Biochemist: The target is the sulfur reduction protein DsrE from the Terrabacteria group: MKTLTMFLTTTPYAYENTHTAIQLARAALDKGYAVNLFASADGVHNFSRDQNPKGLPHASKEFAELMARGLRVELCGTCLNFRGIGADDFLPGAEPSSMKRLFGLMKLSDVFITLGS

The starting minibinder is: GSEWEAAFTEGDKHYVYVLSVEDLDLLAELLKRGNVVVVVIIDEDEDPEEVAEEARRILAEKGPDFARNVVVVYREA

This is the structural model for those sequences.
């Protein structure tokens, strides 16, 4: 089984990267890849609860559906702490993680994609 | 962005690292955006010119502009 990892660093609704990440994760899951998403910096905001995007696809809802299909989501713990984001503020199933873990994901992956600004 | 993200996103480019040209088929949605650099990582017994040519052929089938952004590098150690 092949592994695809995305490194997402941009906030939802301001950049196309969230949409790109959603579509790539869906395509990779459909092809039987193990799929990881590591969110860092402002990318952690993609996983906040209770988003209300008027006129745009709902980022956290789309990610929750993909997570139910096996998408693994890891959030940079330092980035969460800097932003005052606690465990009650992001989607269940998304896990606080570290930049050391990101390096491990890069080594394990057959495909590694950066989605930044 | 932070130094963490900037390592692979220079100049609004998006980097994709693959270990095999077979994985290029799933990249259609990303490739539509432009500013994507595909890096194919190969072993020492592979010919970089042959791999680059094959990667460019696969990408050109998805769009003529995609084949211009391929780099082939040997896997370190």
């Amino acid at each position: 089984m092949k592994t695809l990892t995305m490194f997402l660093t941009t906030t939802p609704y301001a950049y196309e990267n969230t949409h790109t990440a959603i579509q790539l994760a869906r395509a990779a899951l459909d092809k039987g890849y193990a799929v990881n998403l590591f969110a860092s910096a402002d990318g952690v905001h993609n996983f906040s609860r209770d988003q209300n995007p008027k006129g745009l696809p709902h980022a956290s809802k789309e990610f929750a559906e993909l997570m139910a299909r096996g998408l693994r989501v890891e959030l940079c713990g330092t980035c969460l702490n800097f932003r005052g984001i606690g465990a009650d503020d992001f989607l269940p199933g998304a896990e606080p993680s570290s930049m050391k873990r990101l390096f491990g994901l890069m080594k394990l992956s057959d495909v590694f994609i950066t989605l930044g600004s | 962005g932070s130094e963490w993200e900037a390592a692979f996103t220079e100049g609004d480019k998006h980097y994709v690292y693959v270990l095999s040209v077979e994985d290029l088929d799933l990249l259609a949605e990303l490739l539509k955006r432009g500013n994507v650099v595909v890096v194919v990582i190969i072993d020492e017994d592979e010919d970089p010119e042959e791999v680059a040519e094959e990667a460019r052929r696969i990408l050109a089938e998805k769009g003529p502009d995609f084949a211009r952004n391929v780099v082939v590098v040997y896997r370190e150690a």

Every structure and binding outcome here is predicted, not measured.

The first mutant has G1→D, T9→K, Y17→R and E29→Q. The binder's G1 and T9 make no steady contact, its strand residue Y17 pairs backbones with target F112 and rests against it, and its helical E29 touches target Q23. What do these replacements do to the strength of the complex?

Structural biologist: Nothing notable is predicted, so the start remains the working design. R17 keeps the pairing and trades packing for hydrogen bonds to the backbone of target M106 and S109, perhaps an even exchange.

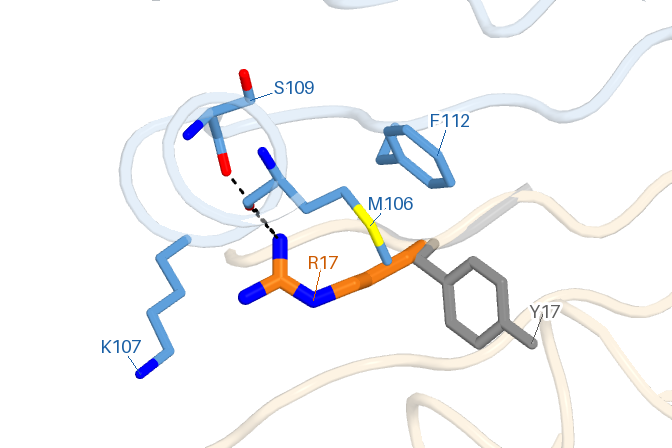
Y17→R near target M106, K107, S109 and F112, with the old side chain gray, the new one orange and target residues blue. Here and below, any dashes link polar atoms that lie close in one sampled model; a bond that most other predictions lack is treated as absent in the text.

Biochemist: Next are L19→A, L27→G, A28→P and K62→F. Loop residue L19 lies against target D110, sharing a backbone hydrogen bond; L27 grazes target I113, and the others lack steady contacts. True or false: binding changes very little.

Structural biologist: False; predicted binding deteriorates, and no reliable pose emerges. Glycine and proline may destabilize the binder's first helix.

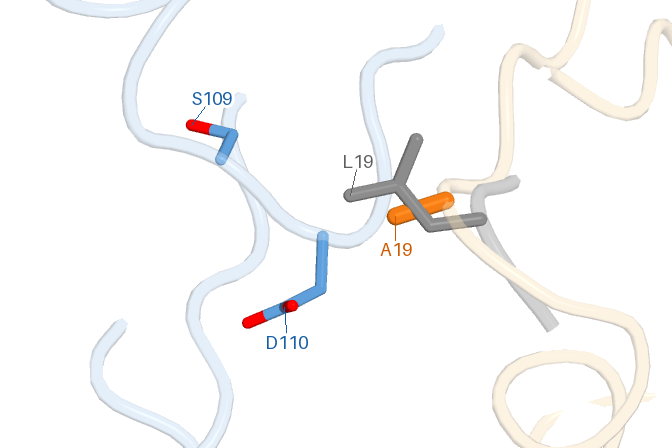
L19→A beside target S109 and D110.

Biochemist: Take V18→H, E22→Y and E29→L. Strand residue V18 contacts target V111, E22 forms a salt bridge with target K2, and E29 meets target Q23. Would this mutant bind better or worse?

Structural biologist: Far worse, the prediction says, with no trustworthy placement. Putting polar histidine against valine while removing a charge pair could explain it.

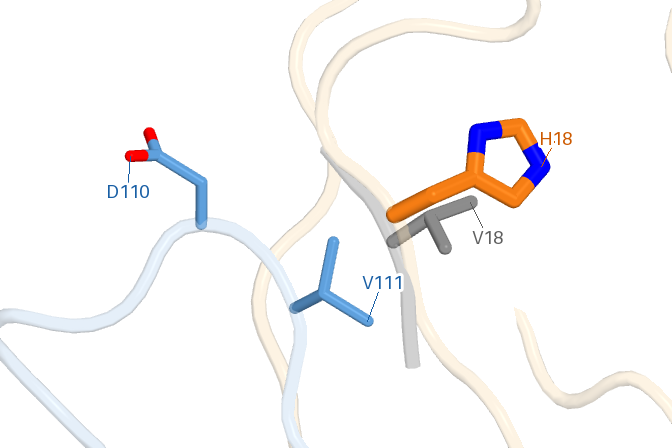
V18→H with target D110 and V111.

Biochemist: The binder's D23 contacts target K2, Y33 and V111, while its R33 reaches target E16, N17 and T20. Both make salt bridges and hydrogen bonds. Is binding impaired by D23→G with R33→Q?

Structural biologist: Yes, severely in the model, which cannot settle on a pose. Losing charged anchors at both ends of the first helix is a plausible cause.

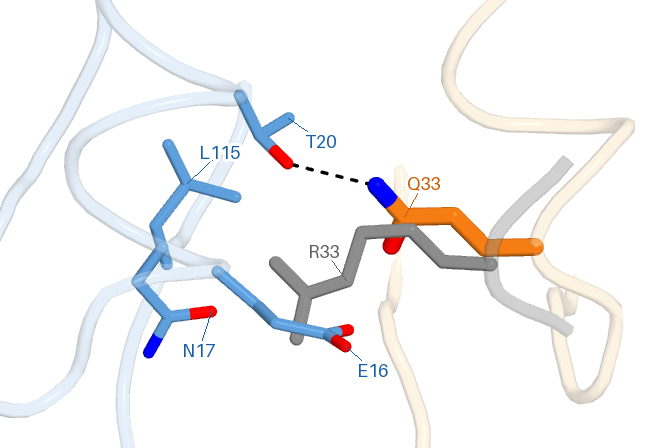
R33→Q near target E16, N17, T20 and L115.

Biochemist: The binder's E5 has no steady partner, and its helical L30 sits against target T20 and L24. Would E5→Q with L30→K strengthen the grip?

Structural biologist: No, the predicted grip is far weaker and the pose uncertain. Lysine's charge probably suits this partly hydrophobic patch poorly.

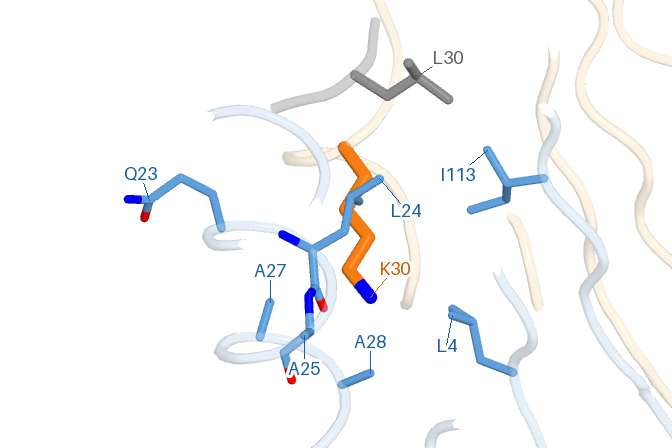
L30→K, overlaid on the earlier pose, with target L4, Q23, L24, A25, A27, A28 and I113.

Biochemist: In the binder, loop residue F8 has no steady contact, and strand residue H14 only brushes target N17, T114, L115 and G116. Assess whether F8→A with H14→D damages binding.

Structural biologist: It doesn't; predicted binding improves greatly, and this becomes the working design. A8 nestles against target F7, M106 and F112. D14 contacts target T114 and L115 and hydrogen-bonds to the G116 and S117 backbone and the S117 side chain, although binder R33 loses its salt bridge. Alanine may fit where a ring cannot, and aspartate is a good hydrogen-bond acceptor, but their contributions aren't separable.

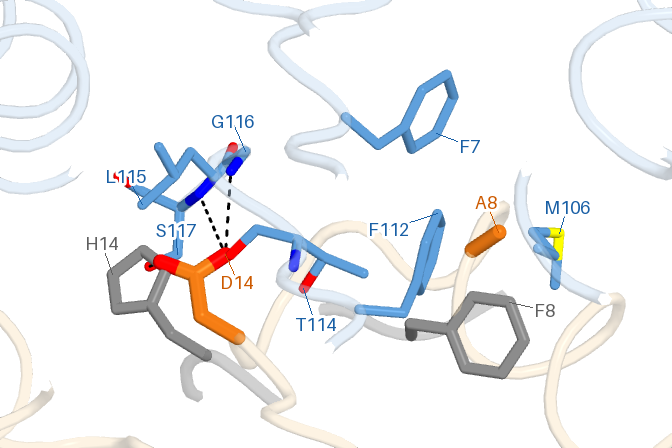
H14→D and F8→A among target F7, M106, F112, T114, L115, G116 and S117.

Biochemist: Now A8→R, G11→P and E29→P. A8 holds that hydrophobic patch, G11 skims target G116 and S117, and E29 currently has no steady partner. What happens to the strength of the complex?

Structural biologist: It is predicted to rise, so all three carry forward. P29 lies against target Q23 and L24, P11 still only skims, and R8 has no steady contact. Proline may add packing or rigidity, but the contacts don't fully explain the gain.

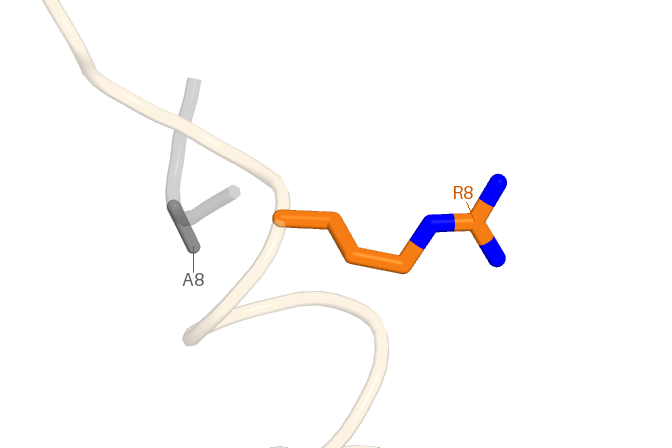
A8→R, with the old binder overlaid on the new pose.

Biochemist: Consider Y15→R and S20→A. Strand residue Y15 pairs backbones with target T114, and loop residue S20 scarcely reaches target K2. True or false: binding hardly changes.

Structural biologist: False; computed binding deteriorates sharply, without a dependable pose. Arginine could make the same backbone bonds, so the contacts leave this unexplained.

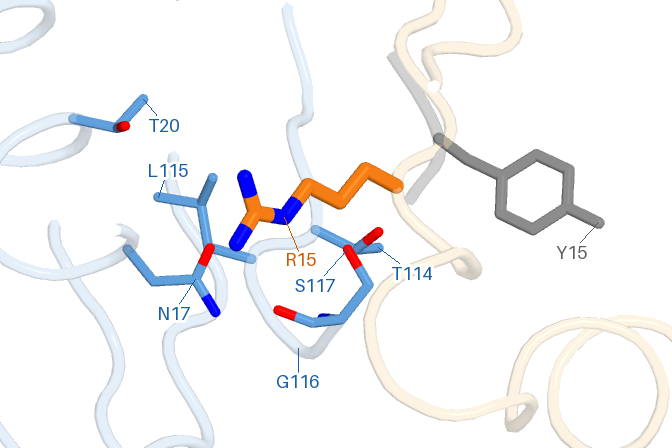
Y15→R, overlaid on the earlier pose, with target N17, T20, T114, L115, G116 and S117.

Biochemist: What about D14→L, Y17→L and L30→Y? D14 hydrogen-bonds to target T114, G116 and S117, Y17 pairs with target F112, and L30 touches target T20. Better or worse than the working design?

Structural biologist: Far worse by prediction, and the placement is unreliable. Leucine cannot reproduce aspartate's side-chain hydrogen bonds, and tyrosine may crowd the target's helix.

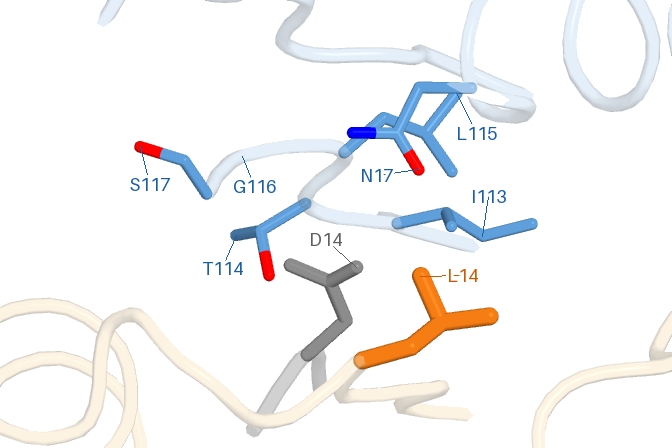
D14→L beside target N17, I113, T114, L115, G116 and S117.

Biochemist: The binder's E3 touches target C79 and forms a salt bridge with target R83, its W4 has no steady contact, and its D14 holds the target's tail. Is binding impaired by E3→Y, W4→E, D14→H and P29→N, which also replaces the proline on target Q23 and L24?

Structural biologist: Yes, modelled binding is impaired, and the pose shifts. Y3, E4 and N29 find no steady partners, while H14 bonds to the target's T114 backbone and touches its L115. Several losses probably add up.

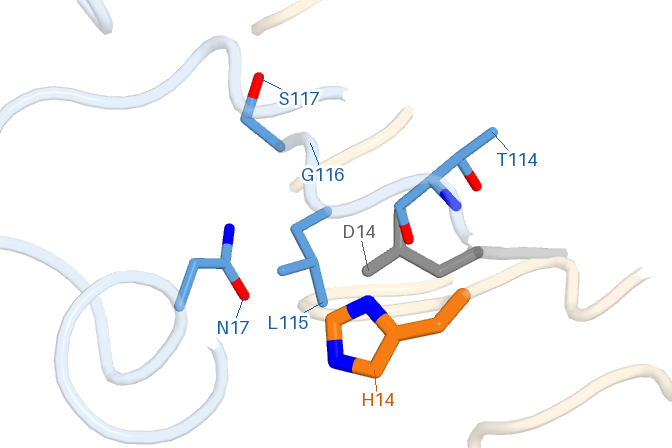
D14→H with target N17, T114, L115, G116 and S117.

Biochemist: Here are V16→F, E22→D and L27→V. Strand residue V16 rests on target I113, E22 pairs with target K2, and L27 grazes target L24 and I113. Would they strengthen the grip?

Structural biologist: No, they weaken the predicted grip. F16 still meets target I113 and V27 remains marginal, but D22 hardly reaches target K2. Aspartate may be too short for that salt bridge.

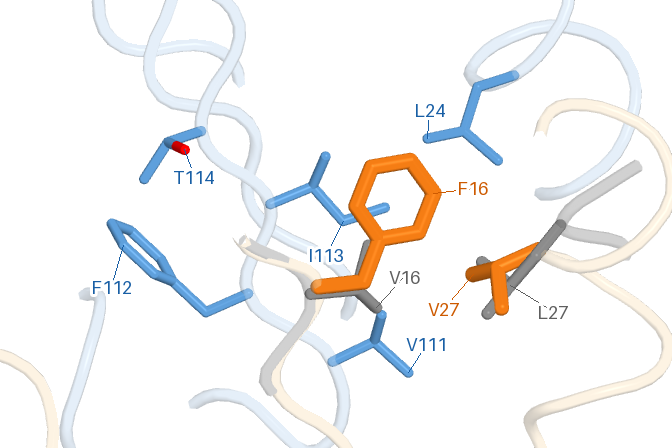
V16→F and L27→V near target L24, V111, F112, I113 and T114.

Biochemist: Assess whether A6→L, L19→A and E22→Y damage binding. A6 has no steady contact, L19 sits on target D110, and E22 pairs with target K2.

Structural biologist: They do; predicted binding suffers badly. A19 keeps its backbone bond but loses the packing, L6 and Y22 hold nothing steadily, and binder D14 loses some contacts. The missing salt bridge is again a suspect.

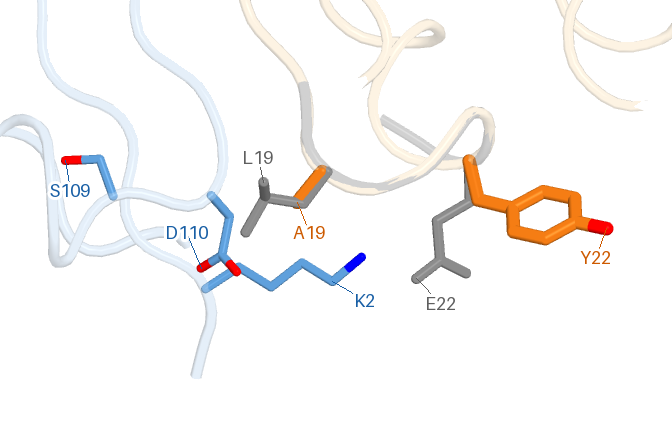
L19→A and E22→Y with target K2, S109 and D110.

Biochemist: The binder's K13 brushes target S117, and its helical L26 leans on target K31 and Y33. What do K13→E and L26→E do to the complex?

Structural biologist: They weaken it greatly in the prediction, leaving no credible pose. Leucine probably suits the aromatic ring and lysine's hydrocarbon stem better than a carboxylate does.

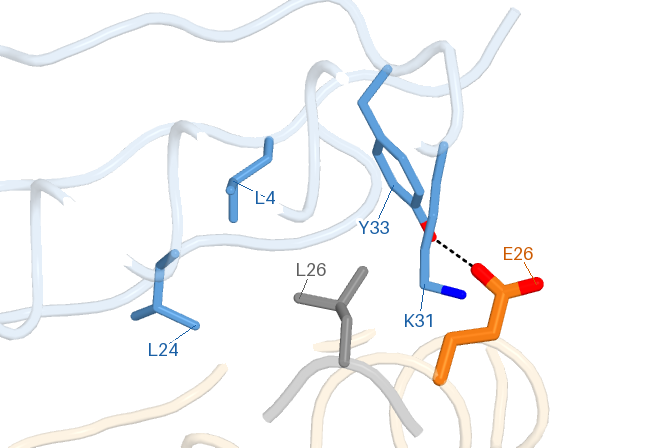
L26→E among target L4, L24, K31 and Y33.

Biochemist: Try S2→Y and D14→S. S2 lacks a steady partner, while D14 makes its hydrogen bonds to the target's tail. True or false: binding changes very little.

Structural biologist: True, as modelled, and the working design stays. S14 bonds only to the target's T114 backbone, but the pose shifts, bringing binder L26 onto target A27 and binder L30 onto target L24 and I113. That packing may compensate, so aspartate seems replaceable.

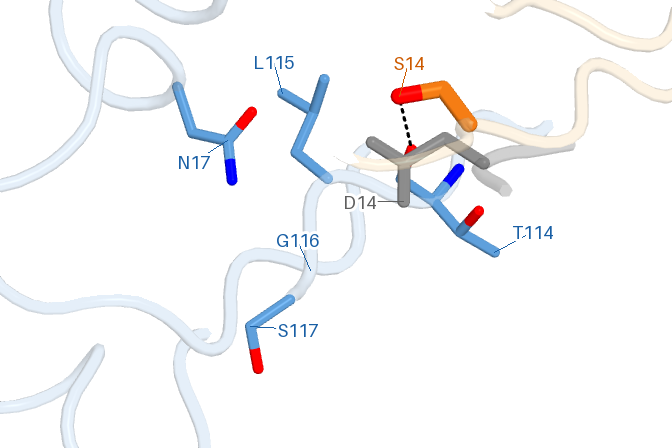
D14→S near target N17, T114, L115, G116 and S117.

Biochemist: Then Y17→I, L27→F and L30→M. Y17 pairs with target F112, L27 skims target L24 and I113, and L30 meets target T20. Would this mutant bind better or worse?

Structural biologist: Far worse is the prediction. I17 retains its contacts, F27 reaches target L4, L24, V111 and I113, and M30 meets target I113 and L115. Yet binder E22 loses its salt bridge and binder P29 leaves target Q23. The added bulk may unseat the helix despite the new packing.

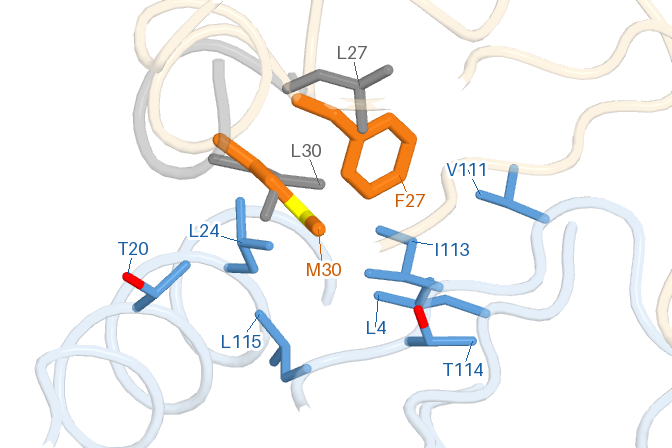
L30→M and L27→F with target L4, T20, L24, V111, I113, T114 and L115.

Biochemist: Is binding impaired by W4→K, P11→G, L30→V and G34→P? Loop residues W4 and G34 lack steady contacts, P11 grazes target G116 and S117, and L30 touches target T20.

Structural biologist: Not at all; predicted binding is enhanced, making this the working design. V30 fits against target T20, L24 and I113, while K4, G11 and P34 make little or no contact. Binder E5 gains target F82 and a salt bridge to target R83, and binder R8 reaches target A41. Compact valine may seat the helix better, though any of the four could contribute.

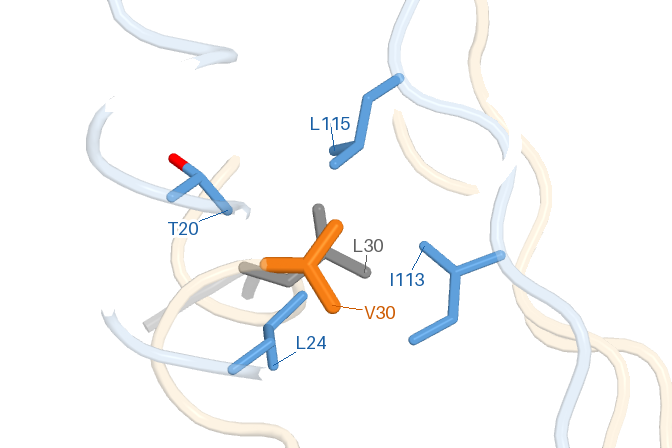
L30→V beside target T20, L24, I113 and L115.

Biochemist: Now Y15→E, S20→R and L27→F. Y15 pairs with target T114, S20 has no steady partner, and L27 now rests on target V111. Would the grip tighten?

Structural biologist: No, it is expected to weaken drastically, and the pose is unresolved. Phenylalanine may crowd the interface, or tyrosine may be needed to support the binder's strand.

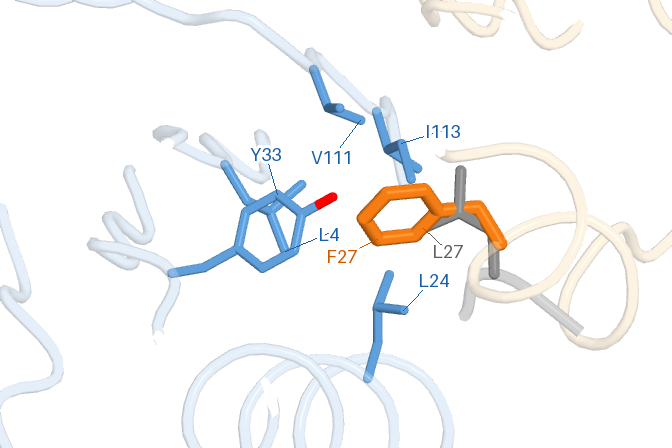
L27→F among target L4, L24, Y33, V111 and I113.

Biochemist: Along the binder's helix, D23 engages target K2, Y33 and V111, L26 meets target A28, K31 and Y33, and P29 touches target Q23 and L24. Assess whether D23→S, L26→Q and P29→G damage binding.

Structural biologist: They do; computed binding suffers heavily, with no convincing pose. The helix probably loses a salt bridge, hydrophobic packing and rigidity together.

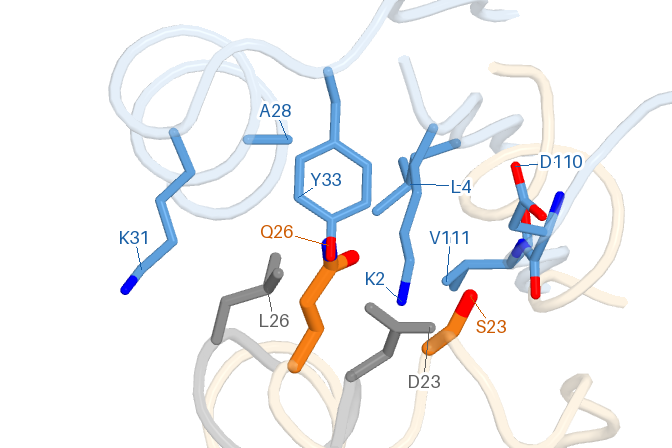
L26→Q and D23→S, overlaid on the earlier pose, with target K2, L4, A28, K31, Y33, D110 and V111.

Biochemist: Which design comes out best overall?

Structural biologist: The one carrying W4→K, F8→R, H14→D, E29→P, L30→V and G34→P, with position 11 back to glycine. It has a confidently modelled interface and is predicted to bind far better than the start: GSEKEAARTEGDKDYVYVLSVEDLDLLAPVLKRPNVVVVVIIDEDEDPEEVAEEARRILAEKGPDFARNVVVVYREA

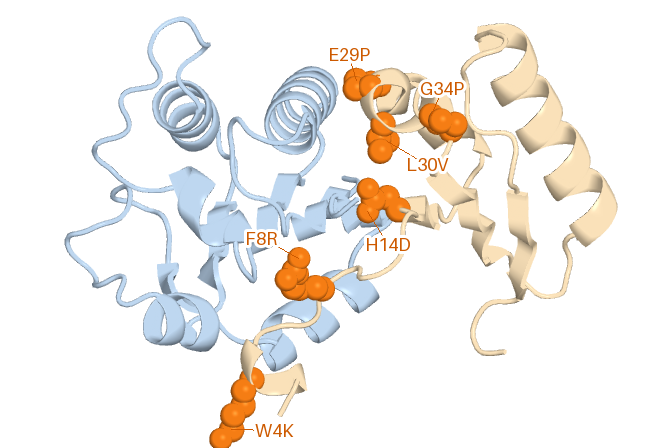
The final complex, with the target pale blue, the binder pale orange and side chains that differ from the start as orange spheres.

Biochemist: What does this target want from a binder?

Structural biologist: The predictions favor a strand pairing its backbone at positions 15, 17 and 19 with target T114, F112 and D110, with valines at 16 and 18 against target I113 and V111. Binder position 14 suits a small polar residue, aspartate or serine, beside the target's tail.

On the binder's helix, they favor E22 and D23 for target K2, leucines at 26 and 27, proline at 29, and compact valine at 30 against target T20, L24 and I113. The binder's E5 adds a salt bridge to target R83.

Because replacements always come in groups, individual preferences remain inferences. Still, the predictions argue against removing the helix's acids, placing charge at binder positions 26 or 30, putting aromatic bulk at 27 or 30, and giving up the binder's Y15 or L19.